An arginine in a short loop between helices marks the binding site on the target, a ribbon-helix-helix domain-containing protein from Aurantimonadaceae. The binder, an antibody Fv, meets this residue with both its heavy and light chains. All structures and outcomes described here are model predictions, untested by experiment.

The target sequence is: MTVKRSLAIRGHRTSITLEDPFWERLTVVADEAGRSTADYVAFIDETRDPETNLSSAIRVHLLKDALARIERAKDQT

The starting design is: VH: QVQLQQSGPELVKPGVSVKISCKASGYTSTSDHVYWVKQRPGQGLEWIGWIVTTVGAAKYNEKFKGKATLTADTSSSTASMQLSSLTSEDSAVYFCARYFSADNPYWGQGTSVTVSS VL: DIVLTQSPASLAVSLGQRATISCRASESLYDEDDDYLNWYQQKPGQPPKLLIYRGSNLVSGIPARFSGSGSRTDFTLTINPVEADDVATYYCQQMHSLSSTFGSGTKLEIK

In silico complex, binder last:
């Protein structure tokens, strides 16, 4: 189930739709960066492929991050 | 406990490039957000840029675009910064830092770069 | 870019007294119920050390004589009482925008 969420990004209200597990992961990753969730979304928005909508870019970012962490954990076994 | 080990000091001539590395070790949970900071002798701190090592996305301070290039290798837990076309203004100590949370940053020991003719 | 203006540039304080350092931001640093303003201490030859995060939160292990206050654009680091170990340069840093910035620093000395 997707949930519409409104964020203040660079002075503008921006809406994204994310399922709760993605939203929860996003807030953790933003805190690991020392930044607000809105600021971290702004980072993804600025660095994404312009043909990818923002919600999709967020999901892809979080998936790439998770897969990379899994590969690192395998190397430590 | 997390340790960030930066590469050793560099003494170089103007016009060349250098690559500074920052390797993380000794931890089982990870933040992969690496910040780079410049400090010239006797001067303040200057943010260079930030990279998400797991996805390779980076944001640069506009002042350092074209000067600094941030890269990462997640298999070795190493982030790197290349400084190009060095001048005397690039002589500084360069720090990497990694946040595990807003209250838990780890900093490398710093890498001194000296550009001399 | 968010400009952080620190004052004073240097400060001499007697042991046991209060030191007060100001940081003013060119725009509000408030977001999601927090102010994204950090305070660092740096001694010569060392990396910066985080003292205060998100405006007023004391990092675990930092002495309670350090405190942060203020909100939005006006922030204060207070050291009370000042001890000899506090001789250092202090920087504020904003993490509110993608292009993080530091204040110009305040050097604290014991007089």
């Amino acid at each position: 189930m997707t949930v519409k969420r409104s964020l203040a990004i660079r002075g503008h209200r921006t809406s994204i739709t994310l399922e709760d597990p993605f939203w929860e992961r996003l807030t953790v990753v933003a805190d690991e960066a020392g930044r607000s969730t809105a600021d971290y979304v702004a980072f993804i928005d600025e660095t994404r492929d312009p043909e990818t909508n923002l919600s999709s870019a967020i999901r892809v970012h979080l998936l790439k991050d998770a897969l990379a962490r899994i590969e690192r954990a395998k190397d430590q076994t | 406990q997390v340790q960030l080990q930066q590469s050793g000091p560099e003494l170089v001539k103007p016009g060349v490039s250098v690559k500074i590395s920052c390797k993380a070790s000794g931890y089982t949970s990870t933040s992969d957000h690496v910040y780079w900071v410049k400090q010239r002798p006797g001067q303040g701190l200057e943010w260079i840029g930030w990279i998400v090592t797991t996805v390779g996305a980076a944001k640069y301070n506009e002042k350092f675009k074209g000067k600094a290039t941030l890269t990462a290798d997640t298999s070795s837990s190493t982030a790197s910064m290349q400084l190009s076309s060095l001048t005397s203004e690039d002589s500084a100590v360069y720090f990497c830092a990694r946040y595990f949370s807003a209250d838990n940053p780890y900093w490398g020991q710093g890498t001194s770069v000296t550009v001399s003719s | 870019d968010i400009v952080l203006t620190q004052s004073p540039a240097s400060l001499a304080v007697s042991l046991g007294q209060r030191a007060t350092i100001s940081c003013r931001a060119s725009e509000s640093l408030y977001d999601e119920d927090d102010d994204y303003l950090n305070w660092y201490q740096q001694k010569p030859g060392q990396p910066p050390k985080l003292l205060i995060y998100r405006g007023s939160n004391l990092v675990s292990g930092i002495p309670a004589r350090f405190s942060g206050s203020g909100s939005r654009t006006d922030f204060t680091l207070t050291i009370n009482p000042v001890e000899a170990d506090d001789v250092a340069t202090y920087y504020c840093q904003q993490m509110h925008s993608l292009s993080s910035t530091f204040g110009s620093g305040t050097k604290l000395e014991i007089k």

Numbering runs sequentially along each chain and follows no antibody scheme. At the outset, the loop arginine, target Arg35, lies against heavy Trp50 and light Tyr36 and Met95. Nearby, target Phe43 meets heavy CDR-H2 and light Leu98.

The first step changes light glutamate 32 to leucine. This CDR-L1 glutamate rests on target Ser36 and Thr37 and hydrogen-bonds to the backbone of Thr37 and Ala38. The variant is predicted to be destabilizing for binding. Leucine finds no lasting contact, probably because it cannot accept hydrogen bonds from backbone amides as a carboxylate does. Glutamate stays.

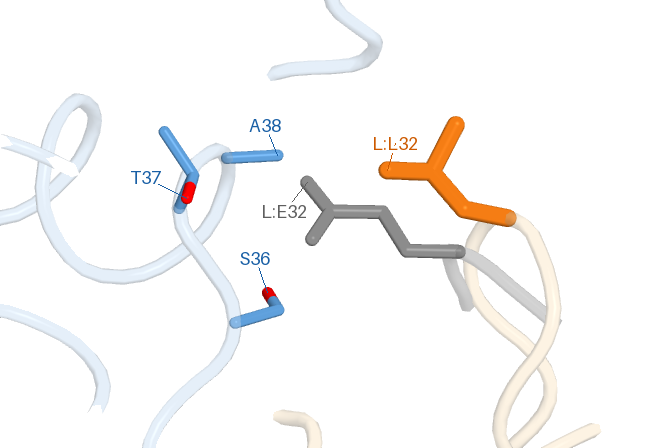
Light glutamate 32 (gray) to leucine (orange), with target Ser36, Thr37 and Ala38 in blue. In every panel, a dashed line is a polar contact in that particular model; the text counts only contacts that most of the models share.

In CDR-H3, the substitution of heavy tyrosine 99 to arginine replaces a ring that only grazes target Glu32 and Ala33. It makes predicted binding stronger and is carried forward. Arginine packs against both residues, while heavy His33 gains contact with target Glu32 and loses its hydrogen bond to target Tyr40. A flexible, positive side chain plausibly suits this acidic helix end, although no salt bridge appears.

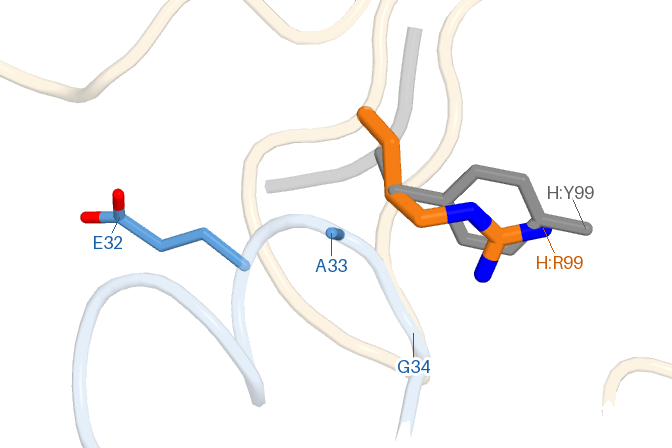
Heavy tyrosine 99 to arginine, with target Glu32, Ala33 and Gly34.

The next step takes heavy alanine 58 to leucine, at a CDR-H2 position that skims target Phe43 and Thr47. Binding is expected to stay level with the best design so far. Leucine is no more engaged than alanine, suggesting that the added bulk misses the target, and it is not kept.

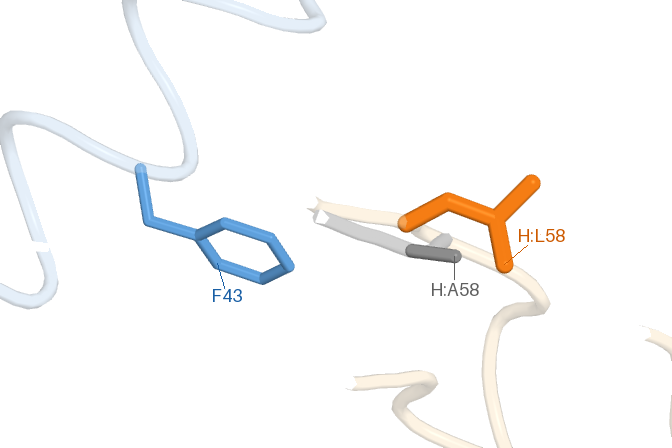
Heavy alanine 58 to leucine, with target Phe43.

Changing heavy alanine 102 to histidine alters a CDR-H3 residue now in faint contact with target Asp31. The computed verdict is neutral for binding. Histidine lies against Asp31 and hydrogen-bonds to it through backbone and side chain, but heavy Ser31 and Arg99 lose their packing with target Glu32. Gains and losses may cancel, and alanine remains.

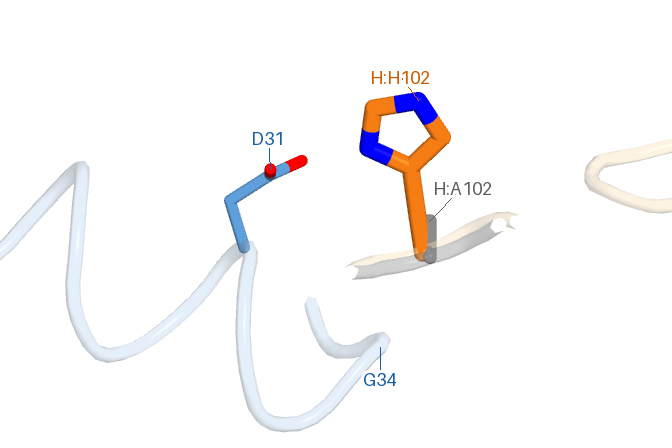
Heavy alanine 102 to histidine, with target Asp31 and Gly34.

In CDR-H1, heavy tyrosine 35 to arginine replaces a residue that hydrogen-bonds to the backbone of target Ala33. The substitution makes modelled binding weaker and is dropped. Arginine preserves the bond but brings its positive charge close to target Arg35, so repulsion is the likely cost.

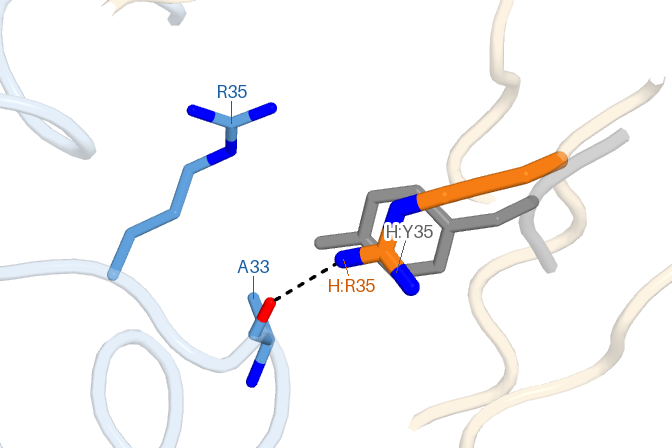
Heavy tyrosine 35 to arginine, with target Ala33 and Arg35.

Heavy alanine 57 to isoleucine enlarges a CDR-H2 side chain that sits against target Phe43. The expected binding matches that of the best design so far. Isoleucine reaches target Thr47 as well, while light Tyr36 loses touch with target Gly34. The extra surface seems to bring no net benefit, and alanine is retained.

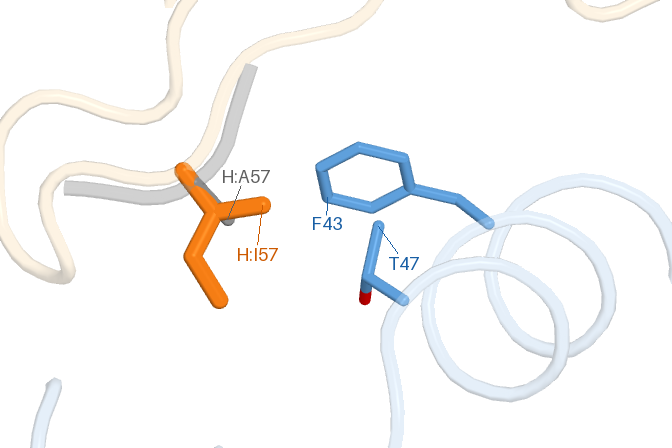
Heavy alanine 57 to isoleucine, with target Phe43 and Thr47.

The following step, heavy phenylalanine 100 to leucine, concerns a CDR-H3 ring that just brushes target Glu32. The variant is predicted to be neutral for binding and is set aside. Leucine makes the same marginal contact, which suggests that the ring contributes little to the interface.

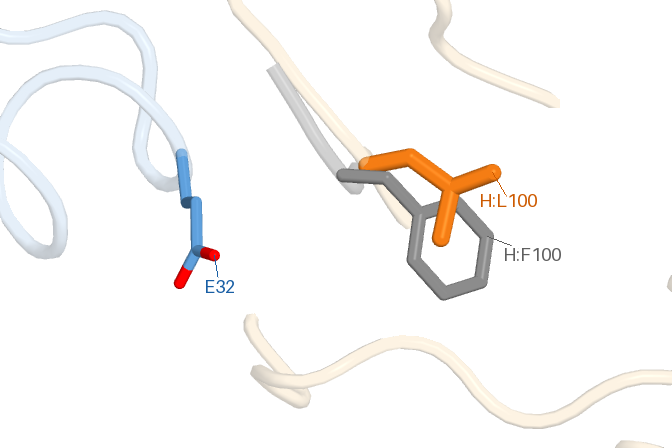
Heavy phenylalanine 100 to leucine, with target Glu32.

In CDR-L3, light methionine 95 to threonine shortens a side chain that lies against target Arg35. This makes computed binding weaker, so methionine stays. Threonine hydrogen-bonds to the backbone of target Gly34 but gives up the packing with Arg35, and the new bond apparently does not repay that loss.

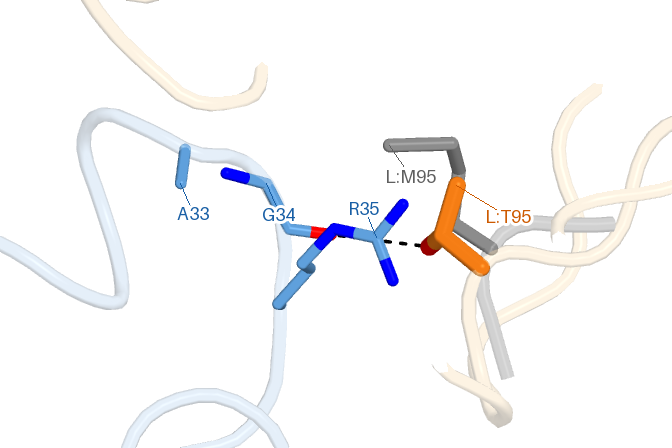
Light methionine 95 to threonine, with target Ala33, Gly34 and Arg35.

At the same position, light methionine 95 to arginine exchanges that neighbour of target Arg35 for a longer, charged one. Binding is expected to decrease relative to the best design so far. The arginine hydrogen-bonds to the backbone of target Ala33 but sits near the like charge of Arg35, and heavy Asp32 loses its salt bridge to target Arg72. Together, the two variants suggest that uncharged packing matters more here than a backbone hydrogen bond. Methionine is again retained.

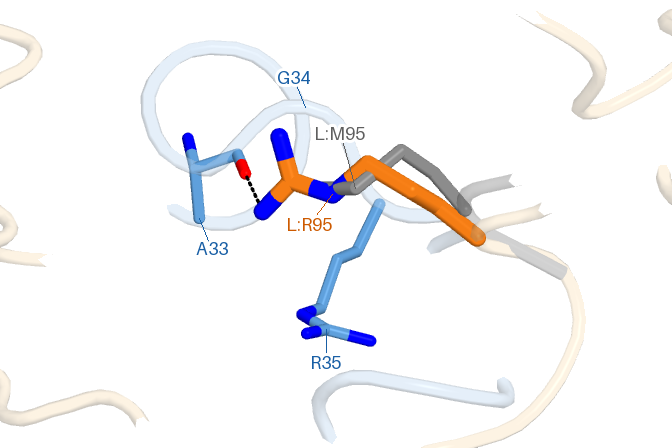
Light methionine 95 to arginine, with target Ala33, Gly34 and Arg35.

Heavy alanine 102 to aspartate returns to the CDR-H3 position that lightly touches target Asp31. The modelled verdict is neutral for binding, and the substitution is not adopted. Aspartate also stays at the margin, which may explain why an acid is tolerated near another acid.

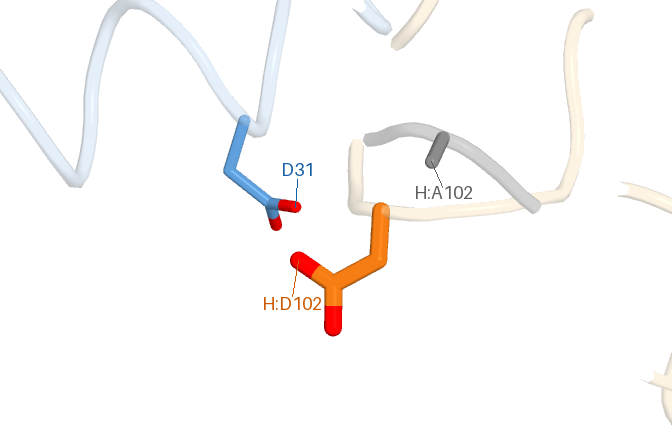
Heavy alanine 102 to aspartate, with target Asp31 and the old binder laid onto the new pose.

In CDR-H2, heavy valine 55 to threonine swaps a methyl for a hydroxyl on a side chain nestled against target His61, Lys64 and Asp65. The swap makes predicted binding weaker. Threonine scarcely reaches His61 and Lys64, and neighbouring heavy Thr54 loses its hydrogen bond to Asp65. Since the shapes are similar, the position probably depends on nonpolar contact with these otherwise polar residues. Valine is kept.

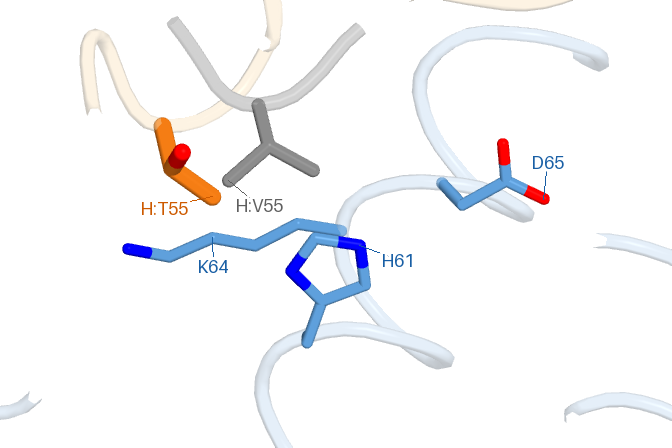
Heavy valine 55 to threonine, with target His61, Lys64 and Asp65.

Light tyrosine 36 to phenylalanine removes the hydroxyl from a CDR-L1 ring that covers target Gly34, Arg35 and Ser36. Binding is expected to hold level with the best design so far. Phenylalanine covers the same residues, so the hydroxyl appears dispensable, though tyrosine remains in the design.

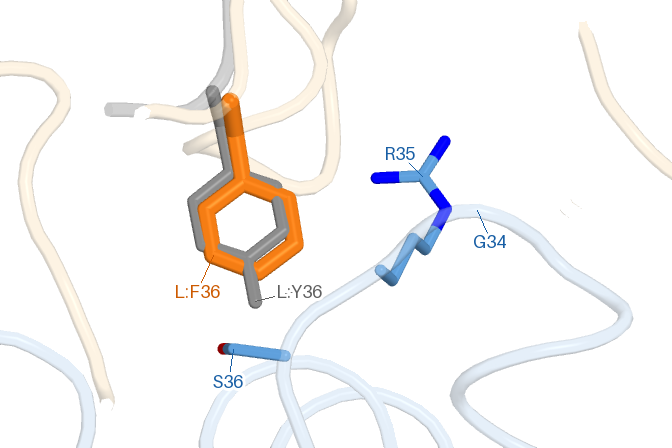
Light tyrosine 36 to phenylalanine, with target Gly34, Arg35 and Ser36.

Light tyrosine 36 to aspartate then replaces the same ring over the target loop with a short acid. The variant is computed to be destabilizing for binding and is discarded. Aspartate makes no persistent contact, and light Glu32 loses its packing with target Ser36 and its bond to the Thr37 backbone. Given the phenylalanine result, the ring seems to be what counts, perhaps also by steadying its own loop.

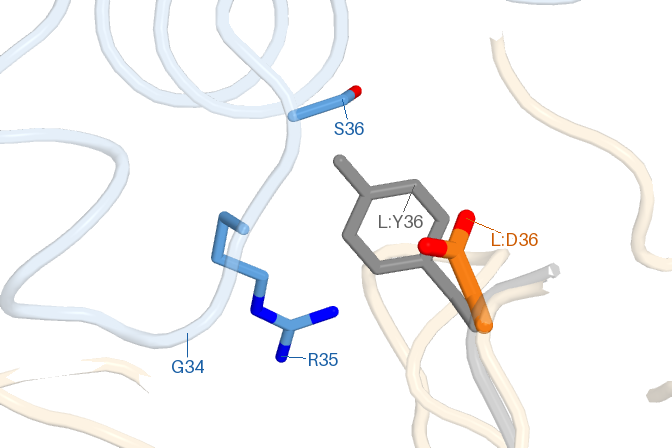
Light tyrosine 36 to aspartate, with target Gly34, Arg35 and Ser36.

Heavy proline 105 to isoleucine changes a CDR-H3 residue that has no stable contact with the target. The substitution makes modelled binding stronger and is carried forward. Isoleucine has no such contact either, so direct interactions do not explain the result. Elsewhere, heavy Asp32 gains a salt bridge to target Arg69 while nearing the like charge of Asp65, and heavy Ser31 and light Tyr36 lose some packing. Removing proline's backbone constraint may let the loop settle differently.

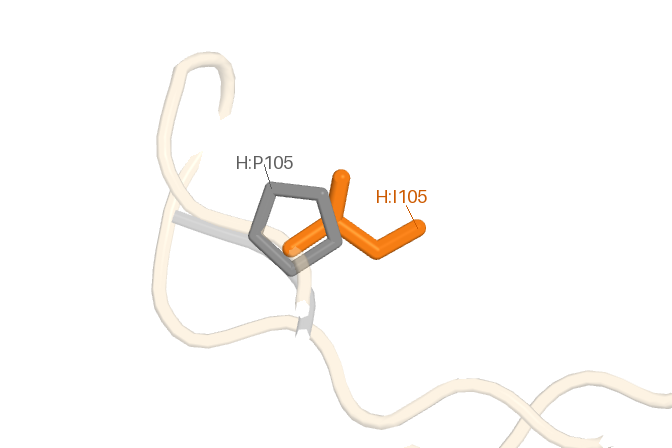
Heavy proline 105 to isoleucine, with no target residue close enough to be drawn.

In CDR-H2, heavy valine 52 to aspartate introduces a charge where valine rests on target Phe43. Binding is expected to fall far below that of the best design so far, and valine stays. Aspartate still touches Phe43 and hydrogen-bonds to target Tyr40, but heavy Thr30, Thr54 and Val55 lose contacts with target Arg72, Ala68 and Asp65, respectively. Stripping water from a carboxylate beside aromatic rings probably costs much more than the new bond returns.

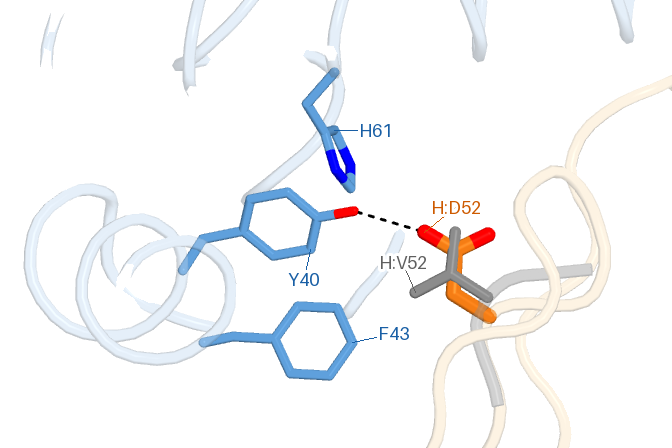
Heavy valine 52 to aspartate, with target Tyr40, Phe43 and His61.

The best design overall combines heavy tyrosine 99 to arginine with heavy proline 105 to isoleucine and is predicted to bind far better than the starting design.

Its sequence is: VH: QVQLQQSGPELVKPGVSVKISCKASGYTSTSDHVYWVKQRPGQGLEWIGWIVTTVGAAKYNEKFKGKATLTADTSSSTASMQLSSLTSEDSAVYFCARRFSADNIYWGQGTSVTVSS VL: DIVLTQSPASLAVSLGQRATISCRASESLYDEDDDYLNWYQQKPGQPPKLLIYRGSNLVSGIPARFSGSGSRTDFTLTINPVEADDVATYYCQQMHSLSSTFGSGTKLEIK

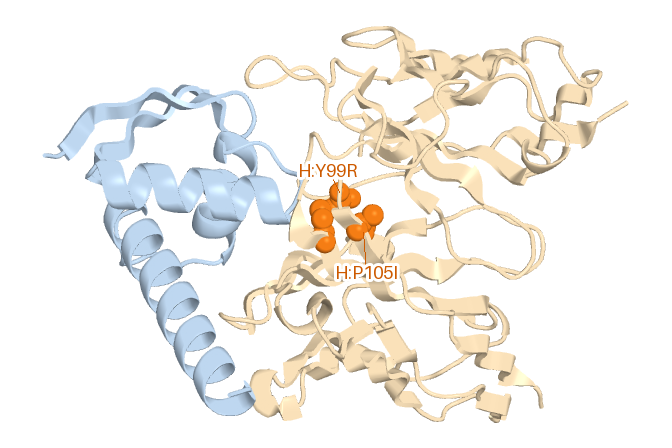
The final complex, with the target in pale blue, the binder in pale orange and the side chains that differ from the start as orange spheres.

Against this target, the predictions favor a binder that surrounds the Arg35 loop with large, uncharged side chains: an aromatic ring at light 36, methionine at light 95 and tyrosine at heavy 35. They also favor a hydrogen-bond acceptor such as glutamate at light 32, facing the backbone of target Thr37 and Ala38. Small nonpolar residues suit heavy 52, against target Phe43, and heavy 55, against target His61, Lys64 and Asp65. Heavy Trp50, light Leu98 and the salt bridges of heavy Asp32, heavy Lys59 and light Arg54 also support the modelled interface, though no step varies them.

The predicted gains lie in CDR-H3, with arginine at heavy 99 beside target Glu32 and isoleucine at heavy 105, which presumably acts indirectly. Added bulk at heavy 57, 58 or 102 brings no computed benefit. The predictions disfavor positive charge beside target Arg35, short polar replacements for the side chains covering its loop, and polarity at the CDR-H2 valines, above all an acid against target Phe43.